# Fitting a minibinder to a hydrogenase maturation protease

The starting design is a 63-residue minibinder that lays two helices and an N-terminal loop against a hydrogenase maturation protease from Armatimonadetes bacterium RBG_16_67_12.

Target: MPTQREILIVAVGNDLLGDDAVGVVAGLALKAEGLPVEISVRSGLALLDHIEGVGKVLLIDSQTTGGAPGEIEEFVLTPSVVRSPSPHYLGYGEALAVGRAVGLDLPDEIRVLAVERTGATNIGAGLSDSVRAALPALIHRARDIVRGWSRHEVAA

Starting design: MSLSDKHNFKSPLQREIFDGVARVFEAFDRAGLIGSELFNRVIANLVKAIKEIVAEEERLARQ

Predicted starting complex, target first:
């Protein structure tokens, strides 16, 4: 096992806001399996506190892009503020661009797993049925990504 | 203290600029505009200015 923070899962969300909790729920399950997980209730520049000095990061979050609730999207995040599409505007690309501009040591790869939710906020409610149903696939895919990164580091 | 306390900056000016940008992020977050086109354009302009400031400080440090 590496003695430095080469791999990290950052689970983003607020477990008091219904489907916005999905990343946190998945992250806690992965943490219970012994994977390296940090929870962030805020995005934006606060993300940099978690990821500076880390080699590879997996973000687990929710999104509201108009897709079917419970759908999982996976993409690689670039530190872009340009008008061309970053596939999902959660503020991550902008935060990375700022961090790089001031010279922070940021990851070589950032991958995102984002679960579609409705825009409705249900304070105090748990996950909706469709988002809850996504959890097994979300957790399985997150585990596969991280374990694949670990195997490649050893082989290199 | 500030978010910048967790990061090593090359100068006090760069730390202050980072703190200012963090407040811009917070303002857009409160307005519900993170990820909007307006947010994108504002941050792009700030990144450009930051790069110019960092380059100038590096130039002056070599004198």
């Amino acid at each position: 096992m590496p003695t430095q923070r080469e791999i990290l899962i950052v689970a983003v969300g607020n477990d008091l806001l219904g489907d916005d909790a999905v990343g946190v729920v998945a992250g806690l399950a992965l943490k219970a399996e012994g994977l390296p997980v940090e929870i962030s209730v805020r995005s934006g520049l606060a993300l940099l506190d978690h990821i500076e000095g880390v080699g590879k990061v997996l973000l687990i979050d929710s999104q509201t892009t108009g897709g079917a609730p419970g759908e999982i999207e996976e993409f690689v995040l670039t530190p872009s503020v340009v008008r061309s599409p970053s596939p999902h505007y959660l503020g991550y690309g902008e935060a990375l661009a700022v961090g790089r501009a001031v010279g922070l040591d940021l990851p070589d790869e950032i991958r995102v797993l984002a679960v579609e939710r409705t825009g409705a906020t249900n304070i105090g409610a748990g996950l909706s049925d469709s988002v809850r149903a996504a959890l097994p696939a979300l957790i399985h895919r997150a585990r596969d990504i991280v374990r694949g990164w670990s195997r490649h580091e050893v082989a290199a | 203290m500030s978010l910048s306390d967790k990061h090593n900056f090359k100068s006090p000016l760069q730390r202050e600029i980072f703190d200012g940008v963090a407040r811009v992020f917070e303002a857009f977050d409160r307005a519900g505009l993170i990820g909007s086109e307006l947010f994108n354009r504002v941050i792009a302009n700030l990144v450009k200015a930051i790069k110019e400031i960092v380059a100038e400080e590096e130039r002056l440090a070599r004198q």

The binder's helices cover a largely nonpolar surface around target L45 and V98, while its loop reaches the acidic D49 and E52. All structures and binding outcomes here are computed, not measured. Each step makes one or two swaps in the best design so far.

## The helical face and its flanking loop

Step 1 makes L3F and F25L. Binder L3 touches target L45, and F25, in helix 1, rests against G44, L45, E94 and A95. The variant is thought to be far less able to bind. No reliable placement emerges; a smaller residue at 25 may underfill the interface, but either swap could be responsible.

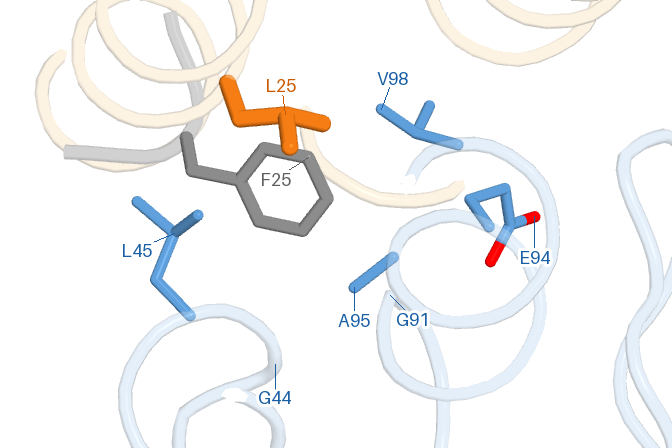
F25L near target G44, L45, E94 and A95, with the old side chain gray, the new one orange and target residues blue. Here and below, any dashes link polar atoms that lie close in one sampled model; the text goes by what most predictions agree on, which may be fewer bonds.

Step 2 combines F9W, at a loop residue touching target V102, with I43E, at a helix 2 residue against E94. Per the model, recognition is probably badly impaired. The binder sits differently: W9 still meets V102, but E43 hydrogen-bonds to target S43 and the backbone of G44 and L45. Repulsion from E94 is a plausible cause, though untested alone.

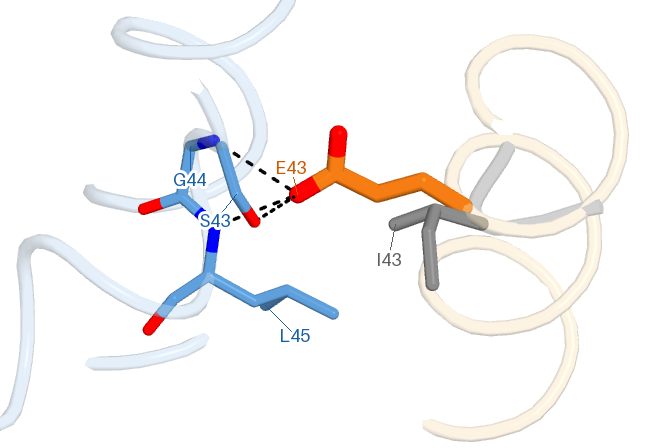
I43E with target S43, G44 and L45, the old binder laid onto the new pose.

Step 3 is V47A, where helix 2 meets target A97 and V98. With this swap, the predicted hold loosens greatly. Alanine only grazes A101, suggesting that valine's two methyl groups fill space that matters.

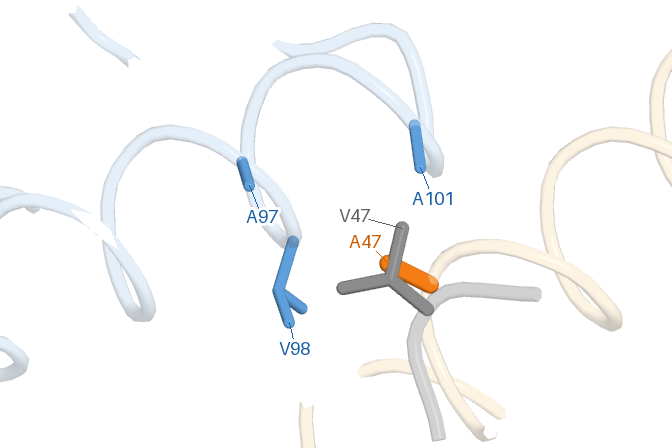
V47A with target A97, V98 and A101.

Step 4 makes F25Y and F39H, changing two binder rings that both touch target E94. Introduced together, they produce a large predicted loss in binding. The model cannot place the variant with confidence. Both swaps add polar atoms, which may be costly to bury.

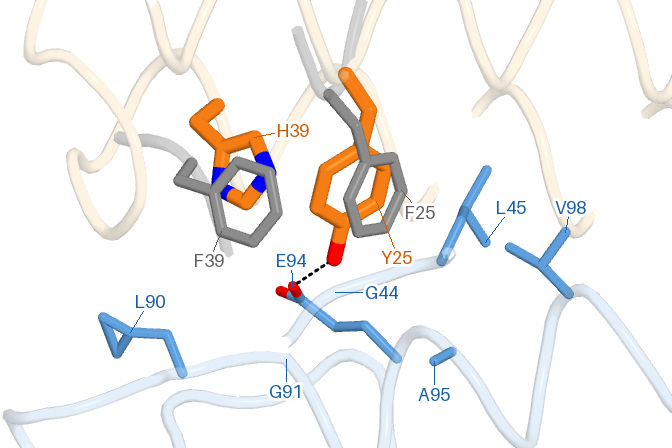
F25Y and F39H near target L45, L90, E94 and A95.

In step 5 the binder is altered by F25A, removing the ring between target L45 and A95, and V54T, at a helix 2 residue that just brushes A101. Its predicted grip is sharply loosened, and its position becomes uncertain. The missing ring is the likelier cause, given how little V54 touches.

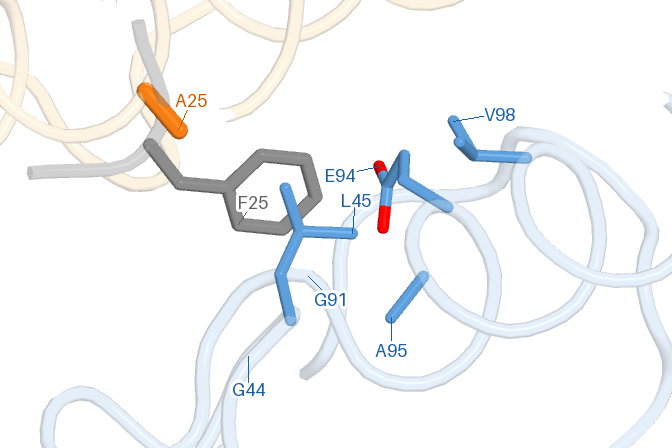
F25A near target G44, L45, E94 and A95.

Step 6 assesses F18P with F39Y. F18 in helix 1 contacts target L45, L48 and V98, while F39 meets E94. The variant is expected to bind much less strongly, and no dependable complex results. Proline removes the ring and lacks the backbone NH a helix needs, so it is the natural suspect, although the tyrosine may contribute.

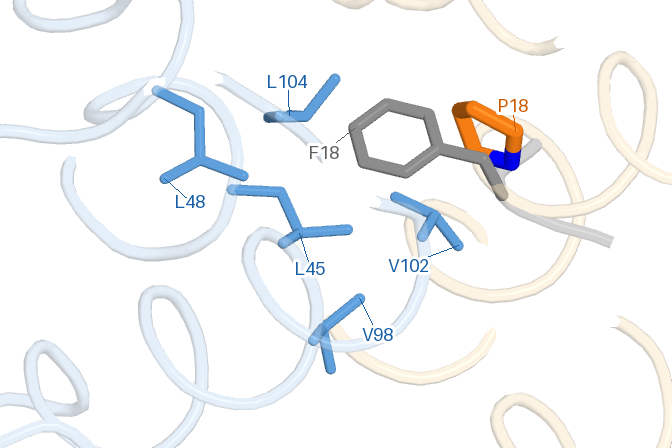
F18P near target L45, L48 and V98, the variant laid onto the earlier design's pose.

## The rim and the middle of the site

Step 7 makes L3H and Q14R. L3 lies against target L45, and Q14 in helix 1 hardly reaches V102. The variant is thought to be better able to bind. H3 keeps the L45 contact and hydrogen-bonds to D49, while R14 lies along V102 and hydrogen-bonds to its backbone. Either polar link could explain the gain. Both swaps are carried forward.

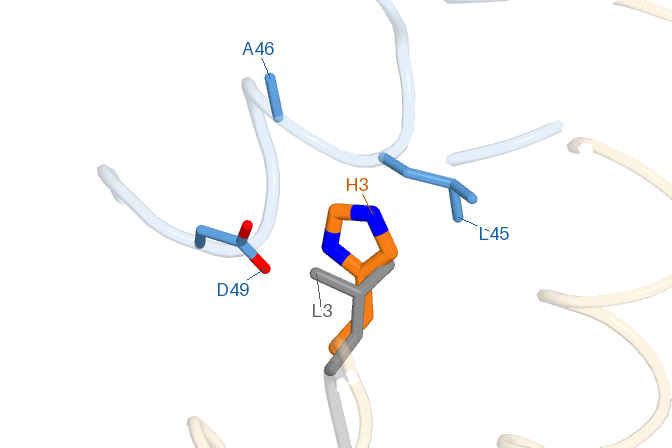
L3H with target L45, A46 and D49.

Step 8 pairs H3L, at the residue bonded to target D49, with V47M, whose valine now touches V81, A97 and V98. Per the model, recognition probably suffers severely. L3 finds no stable partner, and M47 trades V81 for A101. Binder G35 and N40 also lose their links to the target's V81–R83 loop. The longer methionine may shift helix 2, but its effect is mixed with the loss of histidine.

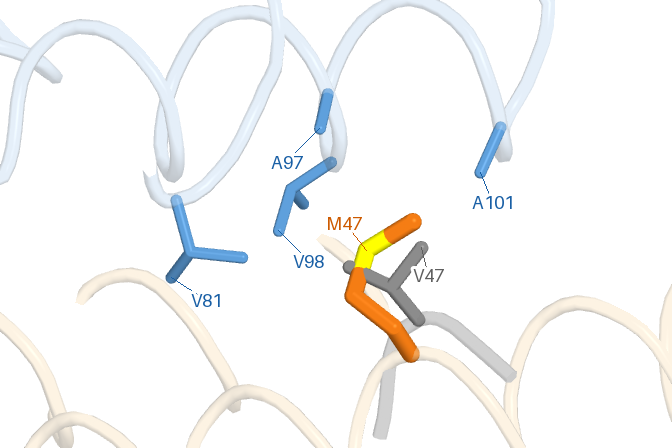
V47M with target V81, A97, V98 and A101.

Step 9 is D5R, at a binder loop position with no lasting target contact. The predicted hold is essentially unchanged. Arginine finds no partner either, which probably explains why reversing the charge matters so little. D5 stays.

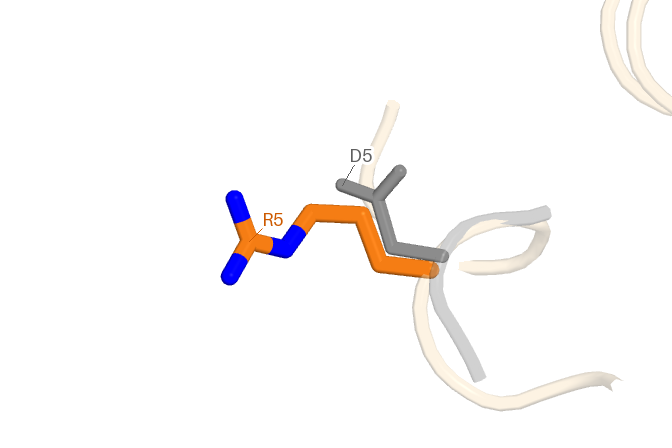
D5R, with no target residue close enough to draw.

Step 10 makes K6R and V21L. Binder K6 forms a salt bridge with target D49, and V21 in helix 1 touches V98. Introduced into the best design so far, the pair produces a predicted loss in binding. Both contacts survive, but R14 loses its hydrogen bond to V102. Perhaps the larger leucine nudges helix 1, though neither swap is isolated.

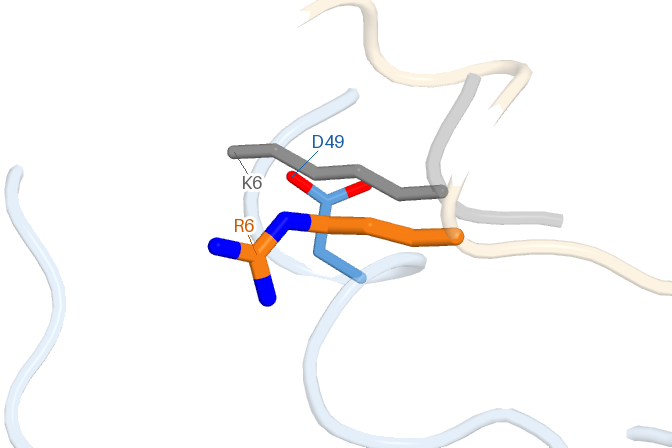
K6R with target D49.

In step 11 the binder is altered by I43R, at the isoleucine against target E94. Its modelled grip is greatly loosened, with no trustworthy placement. Arginine might seem a natural partner for glutamate, yet variants with either charge at 43 fare badly. The position probably needs compact nonpolar bulk.

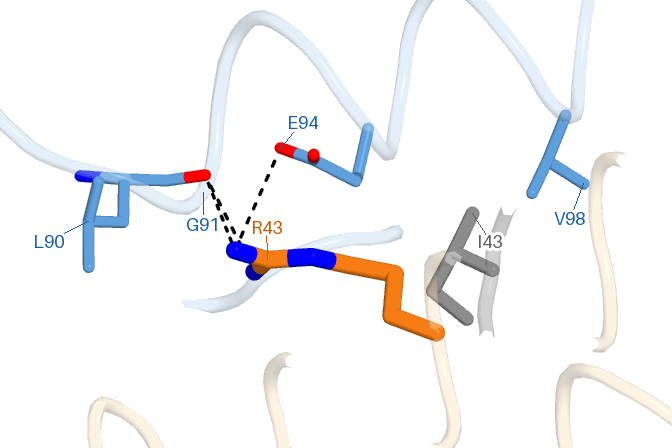
I43R near target L90, G91, E94 and V98.

Step 12 assesses H3R, replacing the histidine that touches target L45 and hydrogen-bonds to D49. The variant is expected to bind about as strongly as the best design so far. R3 forms a salt bridge with D49 and a hydrogen bond to the L45 backbone. Either polar side chain seems to serve here, and H3 is kept.

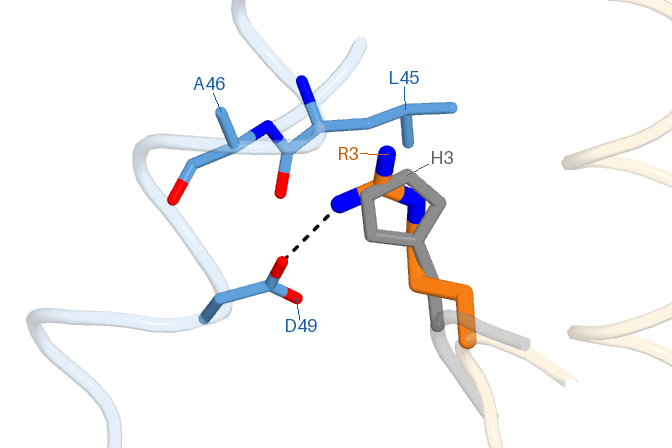
H3R with target L45, A46 and D49.

## The two helices and the loops beside them

Step 13 makes F39Y and V47I in helix 2. F39 contacts target G91 and E94, and V47 contacts V81, A97 and V98. The variant is thought to be less able to bind. Y39 loses G91 and I47 loses V81, while binder H3 lets go of L45 and its hydrogen bond to D49, and G35 releases R83. Even small additions may disturb how this helix seats.

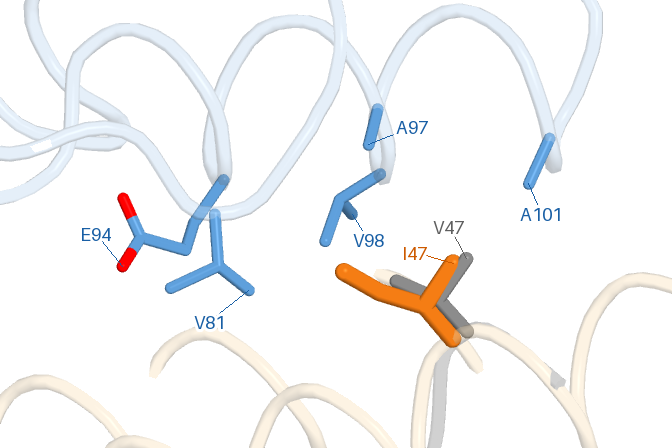
V47I with target V81, A97 and V98.

Step 14 is F25E, replacing the ring now against target L45, E94, A95 and V98. Per the model, recognition is probably heavily impaired. E25 touches G44 and hydrogen-bonds to the L45 backbone, but the ring's packing is gone. Binder F39 loses G91 and E94, and G35 loses R83. This lone swap suggests that a charged group cannot replace the ring's nonpolar surface.

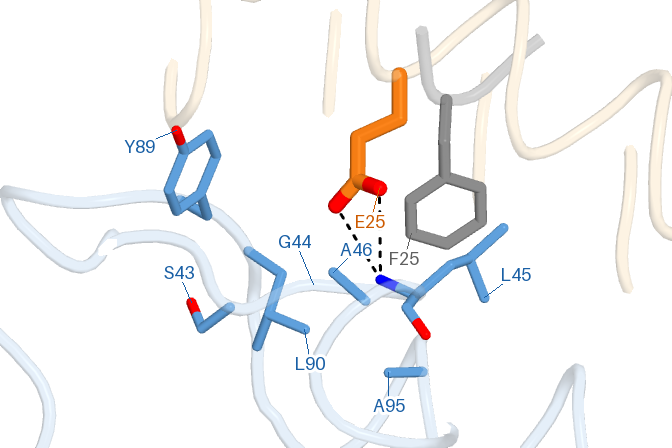
F25E with target G44, L45 and A95.

Step 15 combines R14A, at the arginine bonded to the backbone of target V102, with I34L, at a residue between the helices that skims L90 and G91. With these swaps, the predicted hold loosens. L34 settles against L90, but A14 scarcely reaches V102, and binder F39 and N40 lose contact with G91 and R83, respectively. This fits a useful role for R14 without proving it.

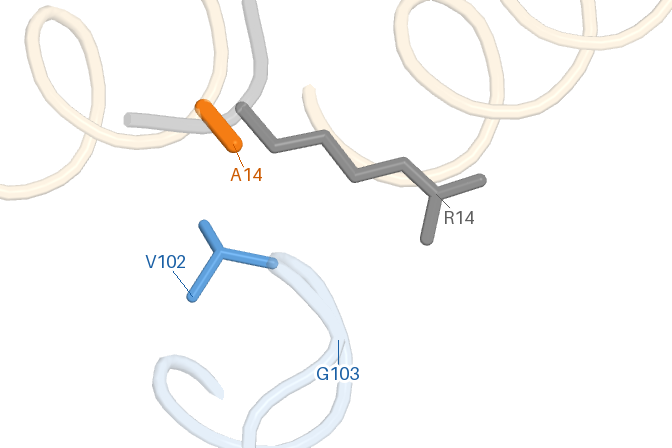
R14A with target V102 and G103.

Step 16 makes F9M and S36N in the binder's loops. F9 lies against target V102 and L104, and S36 lightly touches R83. Together they produce no real net change in predicted binding. M9 keeps both neighbors, suggesting that a flexible nonpolar chain suffices, while N36 has no lasting contact. The H3–D49 and G35–R83 hydrogen bonds and the F39–G91 contact disappear, so the contacts do not fully explain the tie. Neither swap is kept.

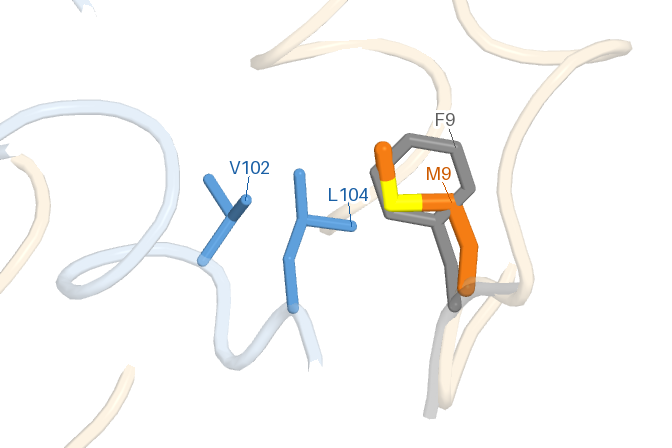
F9M with target V102 and L104.

In step 17 the binder is altered by A22V, at a helix 1 alanine touching target L45. Its predicted grip is thereby tightened. Valine meets the same leucine and probably fills the adjacent space more fully, even though R14 no longer lies against V102 and F39 loses G91. The swap is kept.

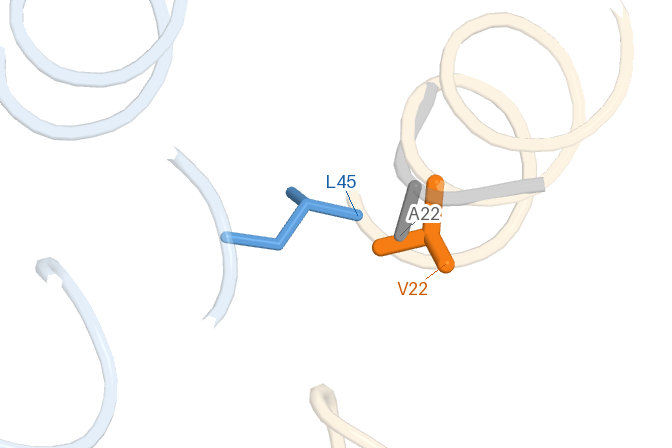
A22V with target L45.

## The whole interface

The best design overall carries L3H, Q14R and A22V. It is predicted to bind far better than the start, with a confidently modelled interface.

Final design: MSHSDKHNFKSPLRREIFDGVVRVFEAFDRAGLIGSELFNRVIANLVKAIKEIVAEEERLARQ

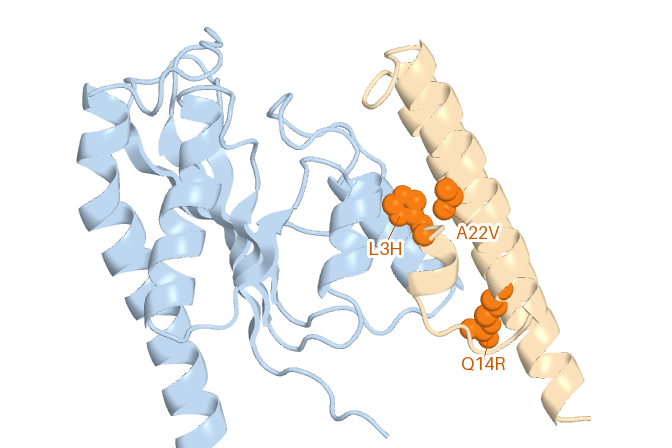
The final complex, with the target pale blue, the binder pale orange and side chains that differ from the start as orange spheres.

The predictions favor a closely fitted nonpolar center over target L45, L48, A95, A97 and V98. Binder F18 and F25 supply rings, and V21, V22 and V47 supply small branched side chains. Valine is preferred to alanine at both 22 and 47. Beside E94, the preference is for F39 and an uncharged I43.

At the rim, the favored designs offer hydrogen-bond donors: histidine or arginine at binder position 3 for target D49, K6 and H7 for the acidic D49/E52 patch, and R14 for the V102 backbone. Binder G35 and N40 hydrogen-bond to the V81–R83 loop, and position 9 appears to accept phenylalanine or methionine.

The predictions argue against charge at 25 or 43 and against shrinking V47. On the weaker evidence of paired swaps, they also disfavor smaller or more polar replacements for F25, polar rings at 39, proline at 18, and extra bulk at 21 or 47.